# Designing a nanobody against a YdhG-like protein

The target is a YdhG-like domain-containing protein from Bremerella.

Target sequence: MGNRRPSGVFSPKDLLADFPLSVRDTAQSLRKLVKEAVPDVREKAYPGWRIIGYRQSFYFAFIQPKADHVRLGFQWGTRLPDEEGLLEGEELSHIRYVPFESALDIPVDSITRLVQYASCHK

Starting nanobody, numbered sequentially along its chain: QVQLVESGGGSVQAGGSLRLSCAASGNIDSIDTFGWFRQAPGKEREGVAALLRELLLTYYADSVKGRFTVSLDNAKNTVYLQMNSLKPEDTALYYCAAARDGGANSKFLRSGYGYWGQGTQVTVSA

Folding the sequences together gives this model.
Amino acid sequence: MGNRRPSGVFSPKDLLADFPLSVRDTAQSLRKLVKEAVPDVREKAYPGWRIIGYRQSFYFAFIQPKADHVRLGFQWGTRLPDEEGLLEGEELSHIRYVPFESALDIPVDSITRLVQYASCHK
Amino acid sequence: QVQLVESGGGSVQAGGSLRLSCAASGNIDSIDTFGWFRQAPGKEREGVAALLRELLLTYYADSVKGRFTVSLDNAKNTVYLQMNSLKPEDTALYYCAAARDGGANSKFLRSGYGYWGQGTQVTVSA
């Protein structure tokens, strides 16, 4: 499957290398979207958790690749305006997410607005 | 440089509850993951629950899902394990553990956790 990373720098690209190509492409598109939406965002891979986290003054979002799709999660997702009904995870306390099966499924303008709002609202 | 001190262990009848605490102190700013592990007599130490500190994401062993809850009080730098509906097979020495900066290559991979408490005993009688 993938190569182990026992030490050293571990990047989002290294984490995504263990996933199918379609999942990698979707996750990379979401990474680009988040960084463009929040230009000075800090990005960190958590290899044991298999997520990529996003922070400004607080952690507000994460990308979670799965075997056949990618979730874009929002730490304080219950507080997001969801006029289009994109958010899932009603069983979760504070986190909400949007699942994507491919990069082509990403409604870029809508997701950009969610990301920008999440970065400023705890 | 990081100290973890567990407390709250004890004896309880099956069906009962206990709450374990783990007070973290020292140079903890780069700790990103707290974990709870347990070791029953004659068995390997196994992961029970983990918490990713800054995102408050949690992960549970299948054997404890729905019964155990891990949480964090940032003001006190204290991690909790609420254990409900306890069973005799939950009897074990419970350890708090911590990992820095993505060092936990797996939520329950022991080698990813660089700091460990002394353990607190939980005994569940039938």

Every structure and outcome here is a computed prediction, and nothing is measured.

## CDR2 beside the target's Trp49

The binder's Leu52, in CDR2, rests against the target's Tyr46, Trp49 and Ile51. What happens when Leu52Val shortens it by a carbon?

Predicted binding is sharply reduced, and the starting design remains the running best. The variant has no reliable placement on the target, so its contacts cannot be read. Valine branches closer to the backbone than leucine and may fit this space poorly.

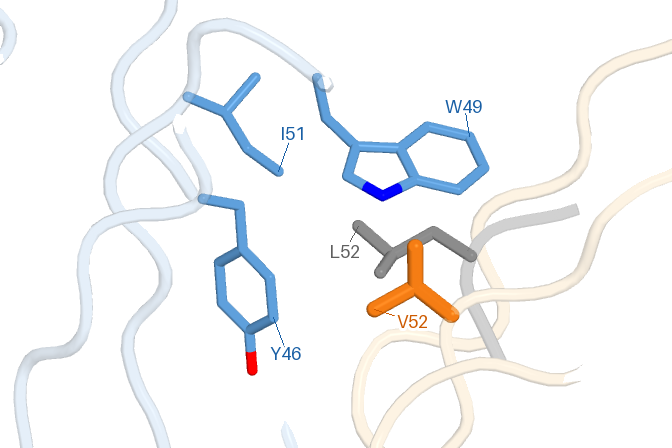
Leu52Val, with the old side chain in gray, the new one in orange and the target's Tyr46, Trp49 and Ile51 in blue. These views use one predicted model apiece and draw its polar contacts as dashes; a bond that most other predictions lack is treated as absent in the text.

What if Leu52Asp brings a charge to that patch, while Asp101Ser replaces a CDR3 residue that forms a salt bridge with the target's Lys44?

The pair scores far below the running best and yields no trustworthy complex. Burying a carboxylate among nonpolar groups is probably costly, but removing the salt bridge could also contribute.

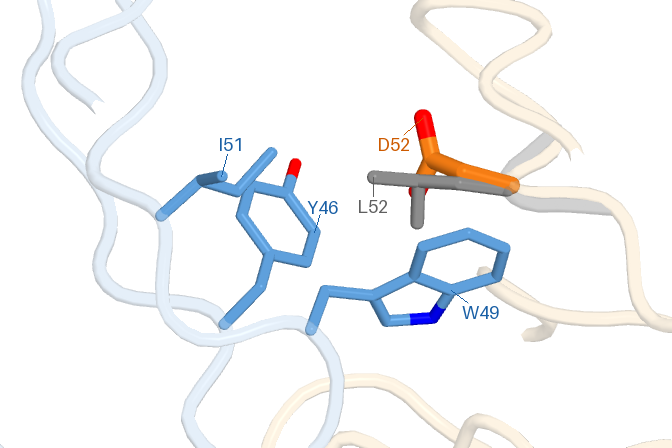
Leu52Asp, laid onto the earlier design's pose, beside the target's Tyr46, Trp49 and Ile51.

The binder's Leu55 lies against the target's Tyr46, Tyr59 and Phe62, and its backbone hydrogen-bonds to Gln75. How does Leu55Arg fare together with Leu52Met at the Trp49 patch?

Computed binding goes down steeply, and the binder's position becomes uncertain. Arginine may be ill suited to these nonpolar surroundings, and flexible methionine may fit less snugly than leucine. Their effects cannot be separated.

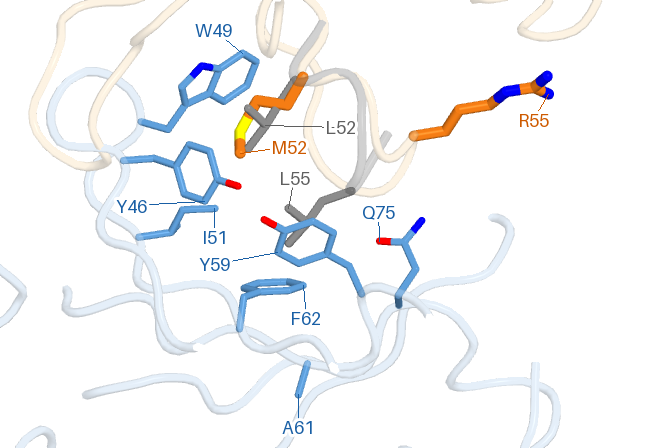
Leu55Arg and Leu52Met, laid onto the earlier pose, near the target's Tyr46, Trp49, Tyr59 and Phe62.

Leu52 touches two target rings, Tyr46 and Trp49. What comes of giving it a ring of its own with Leu52Tyr?

This change is predicted to be strongly deleterious. No dependable arrangement emerges, perhaps because tyrosine needs more room than the site offers.

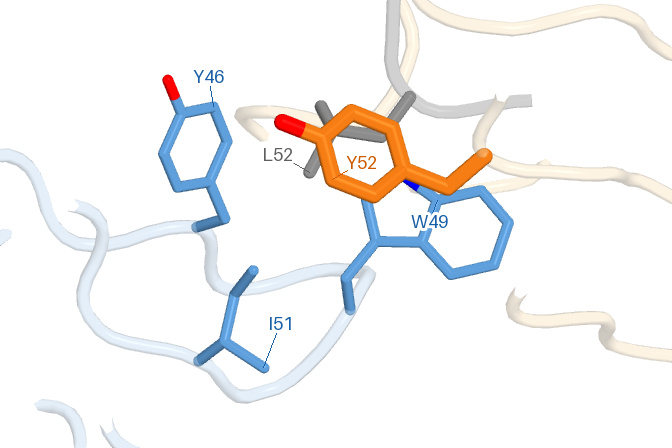
Leu52Tyr beside the target's Tyr46, Trp49 and Ile51.

In CDR1, the binder's Asp32 only grazes the target's Lys44 and Tyr46. How does Leu52Tyr do when Asp32Ser accompanies it?

It again scores far below the running best, with no settled binding mode. The tyrosine causes a large loss alone, so this step says little about serine.

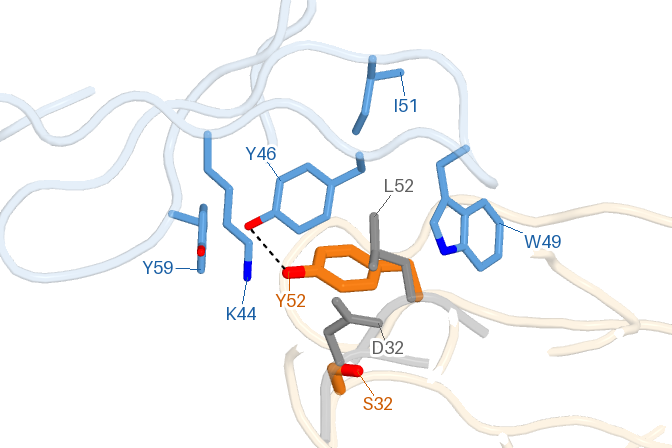
Leu52Tyr and Asp32Ser with the target's Lys44, Tyr46, Trp49, Ile51 and Tyr59.

## Around the target's Tyr59 and Trp49

The binder's Glu54, in CDR2, leans on the target's Tyr59 and hydrogen-bonds to it. What does reversing its charge with Glu54Arg do?

The change is expected to reduce affinity. Arg54 still touches Tyr59, and the binder's Leu56 gains contact with the target's Trp76, but the hydrogen bond is gone. The arginine also sits near the target's Lys44, where repulsion between positive charges is a likely cost.

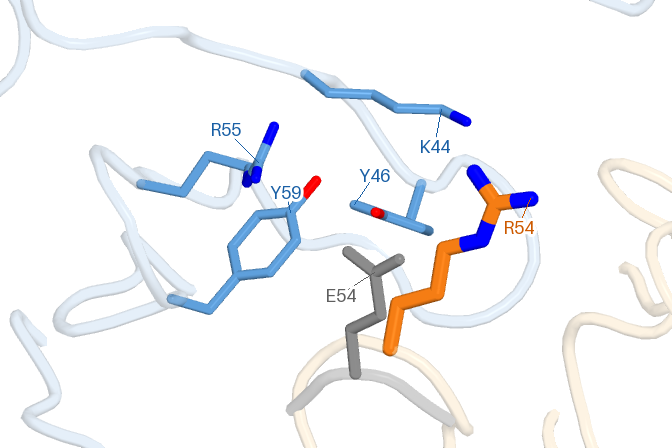
Glu54Arg among the target's Lys44, Tyr46, Arg55 and Tyr59.

From CDR3, the binder's Lys107 lies against the target's Trp49. Does Lys107Arg make a difference?

Predicted binding is essentially unchanged, and the starting design stays the running best. The binder shifts on the target, yet Arg107 keeps the Trp49 contact. Either long, positive side chain seems able to lie against the ring.

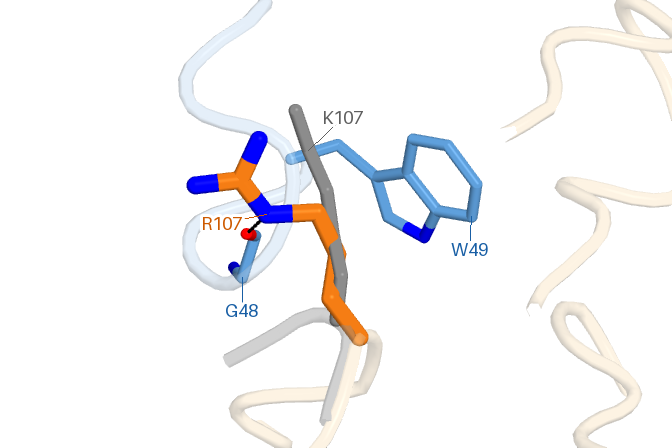
Lys107Arg next to the target's Gly48 and Trp49.

What about Leu52Trp, which puts the largest side chain where leucine meets the target's Tyr46, Trp49 and Ile51?

Computed binding goes far down, and no credible complex is found. As with tyrosine, crowding is a plausible cause: aromatic neighbours do not guarantee room for another ring.

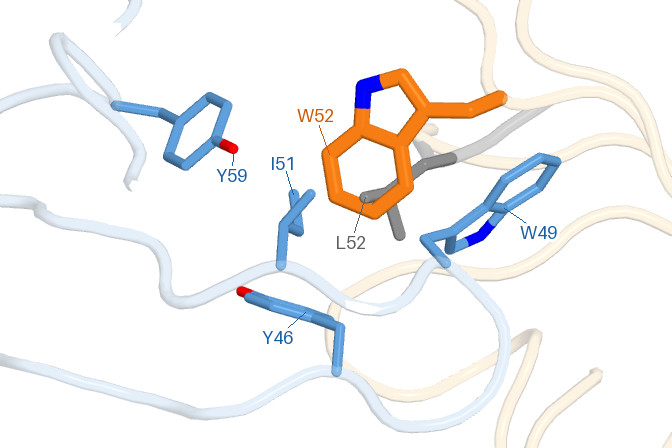
Leu52Trp with the target's Tyr46, Trp49, Ile51 and Tyr59.

Glu54Asp keeps the negative charge but shortens the side chain that hydrogen-bonds to the target's Tyr59. Which way does the prediction move?

Predicted binding is improved, and Asp54 enters the running best. It touches and hydrogen-bonds to both Tyr46 and Tyr59 of the target, although the binder's Leu55 loses contact with Tyr46. The shorter chain probably holds its carboxylate where both tyrosines can reach it.

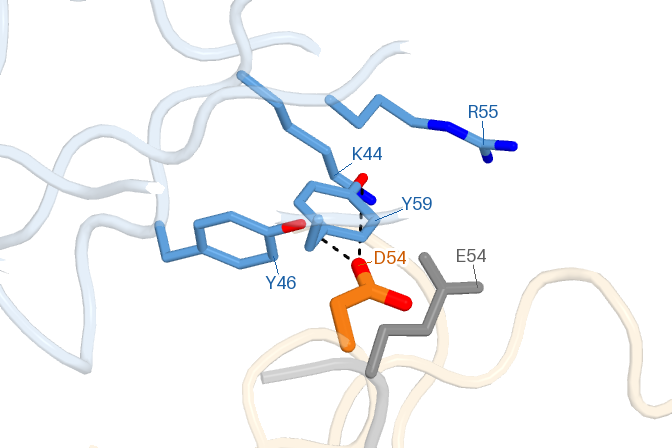
Glu54Asp among the target's Lys44, Tyr46, Arg55 and Tyr59.

## CDR3 and CDR2 along the target's Lys44 to Ile51

The binder's Asp101 forms a salt bridge with the target's Lys44, while its Ala104 makes only light contact with the target's Gly48. What follows from enlarging both with Asp101Glu and Ala104Leu?

The pair is predicted to be beneficial, and both changes are carried forward. Glu101 has no consistent target contact in this model, Leu104 still only brushes Gly48, and the binder's Leu55 regains the target's Tyr46. These contacts do not clearly explain the gain, and neither change can take the credit alone.

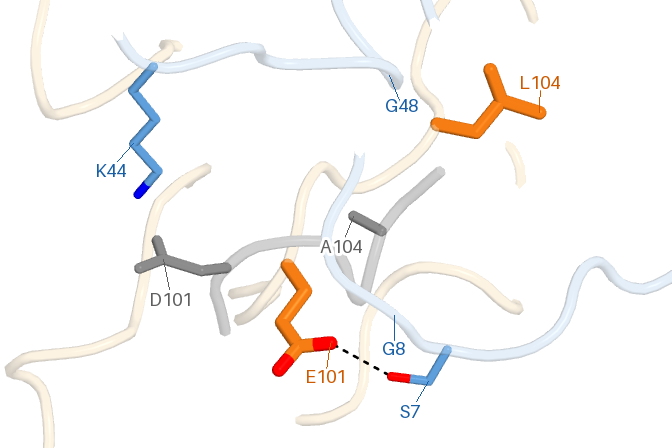
Asp101Glu and Ala104Leu with the target's Ser7, Gly8, Lys44 and Gly48.

Leu52 meets the target's Tyr46, Trp49 and Ile51, and Leu55 meets its Tyr46, Tyr59, Phe62 and Gln75. What if both turn aromatic through Leu52Phe and Leu55Tyr?

This variant scores far below the running best. Phe52 keeps leucine's partners, and Tyr55 adds the target's Ile51 and Gly53. The backbone hydrogen bond to Gln75 passes from binder position 55 to Asp54, and the binder's Leu56 reaches the target's His94. However, Asp54 loses its hydrogen bonds to both target tyrosines and its packing against Tyr46. The added bulk may displace the loop at the expense of those polar contacts.

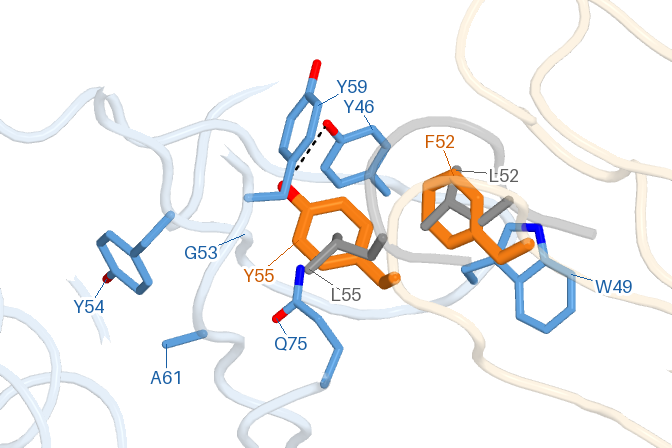
Leu55Tyr and Leu52Phe near the target's Tyr46, Trp49, Gly53, Tyr59 and Gln75.

Starting from the same leucines and their aromatic partners, how does Leu55Tyr do alongside Leu52Lys?

The combination is expected to reduce affinity greatly, and the binder cannot be placed with confidence. A long, charged lysine probably suits the Trp49 patch poorly, though the tyrosine's share is unknown.

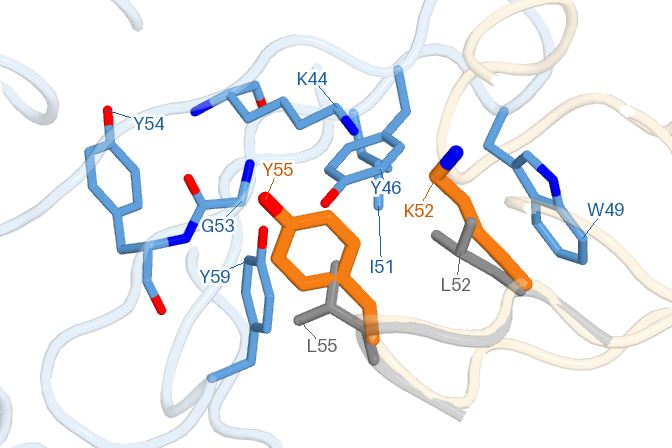
Leu55Tyr and Leu52Lys, laid onto the earlier pose, near the target's Tyr46, Trp49, Ile51 and Tyr59.

Gly102, in the binder's CDR3, has no lasting contact with the target. What is the effect of Gly102Thr combined with Leu52Pro beside the target's Trp49?

Predicted binding is greatly reduced, leaving no reliable contacts to inspect. Proline restricts the backbone and could distort CDR2, while replacing glycine might strain CDR3.

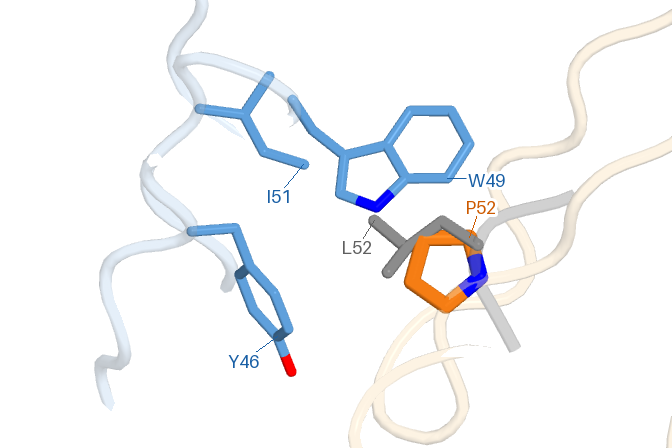
Leu52Pro beside the target's Tyr46, Trp49 and Ile51.

Also in CDR3, Asn105 just skims the target's Gly48. What does Asn105Arg do there?

Computed binding goes up, and Arg105 joins the running best. It reaches the target's Phe10, in a loop near the N-terminus, while the binder's Leu55 trades packing against the target's Tyr46 for Gln75. Arginine's length and flat guanidinium group suit an aromatic partner, so the gain plausibly comes from extending the interface.

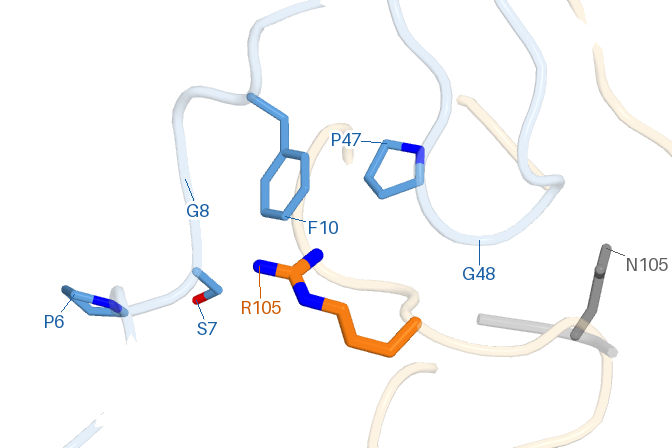
Asn105Arg, with the old binder laid onto the new pose, near the target's Ser7, Gly8, Phe10 and Gly48.

## CDR2 over the target's strands

The binder's Leu57 now touches the target's Trp49, Phe62 and Ile95. How does the design respond to Leu57Val?

The change is predicted to be deleterious, so leucine stays. Val57 keeps Trp49 and picks up the target's Ile51, but misses Phe62 and Ile95. The binder's Leu55 and Leu104 also lose their packing against the target's Gln75 and Gly48, respectively. Valine appears too short to span this hydrophobic surface.

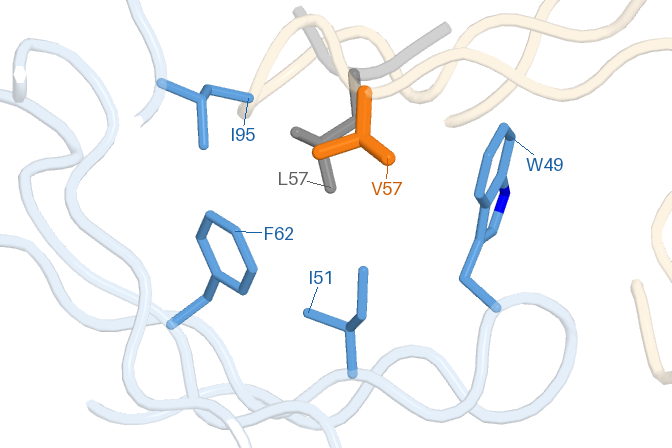
Leu57Val with the target's Trp49, Ile51, Phe62 and Ile95.

In the running best, Leu52 touches the target's Tyr46 and Trp49. Leu55 contacts the target's Tyr59, Phe62 and Gln75, with a backbone hydrogen bond to that glutamine. What happens with Leu52Asn and Leu55Phe together?

The pair is expected to enhance affinity, and both changes are kept. Asn52 touches only Trp49, while Phe55 spreads across the target's Tyr46, Ile51, Gly53, Tyr59, Ala61, Phe62 and Gln75, without the backbone hydrogen bond. The binder's Lys107 gains a hydrogen bond to the backbone of the target's Gly48, while Leu57 and Leu104 stop packing against Phe62 and Gly48, respectively.

The ring may fill space above the small Gly53 and Ala61, with asparagine, uncharged and shaped much like leucine, fitting beside it. Neither change is tried alone, so the gain belongs to the pair.

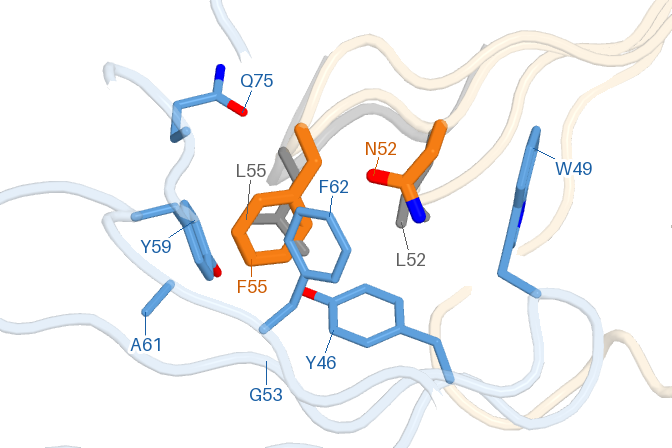
Leu55Phe and Leu52Asn with the target's Tyr46, Trp49, Gly53, Tyr59, Ala61, Phe62 and Gln75.

## The whole interface

The best design overall carries Leu52Asn, Glu54Asp, Leu55Phe, Asp101Glu, Ala104Leu and Asn105Arg. Its predicted binding is greatly improved over the start, and its interface is modelled with confidence.

Final sequence: QVQLVESGGGSVQAGGSLRLSCAASGNIDSIDTFGWFRQAPGKEREGVAALNRDFLLTYYADSVKGRFTVSLDNAKNTVYLQMNSLKPEDTALYYCAAAREGGLRSKFLRSGYGYWGQGTQVTVSA

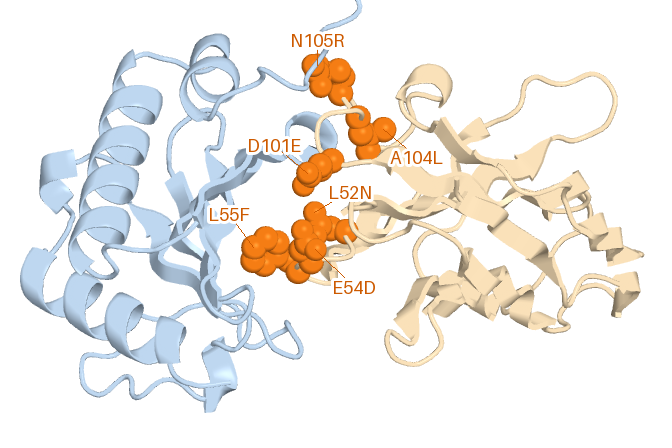
The final complex, with the target in pale blue, the binder in pale orange and side chains that differ from the start as orange spheres.

What does this target want from a binder? The predictions favor surrounding its Trp49, here with the binder's Thr33, Ala50, Asn52, Leu57, Tyr59 and Lys107, with Thr33 supplying a hydrogen bond. Binder position 57 favors leucine's reach over valine, and 107 accepts lysine or arginine.

At binder position 52, they favor a medium-sized, uncharged side chain branched away from the backbone: leucine, or asparagine when paired with Phe55, whose ring covers the target's strands. Position 54 favors a short acid. In the final model, Asp54 hydrogen-bonds to the target's Tyr46 and Tyr59, and both it and Glu101 form salt bridges with the target's Lys44. In CDR3, Leu104 makes a backbone hydrogen bond with the target's Gly48, as the original alanine does, and a long arginine at 105 reaches the target's Phe10.

The predictions argue against a positive charge at binder position 54 and against valine or large rings at 52. Charged residues, methionine and proline at 52, and arginine or tyrosine at 55, also warrant caution, although they are tried only alongside other changes.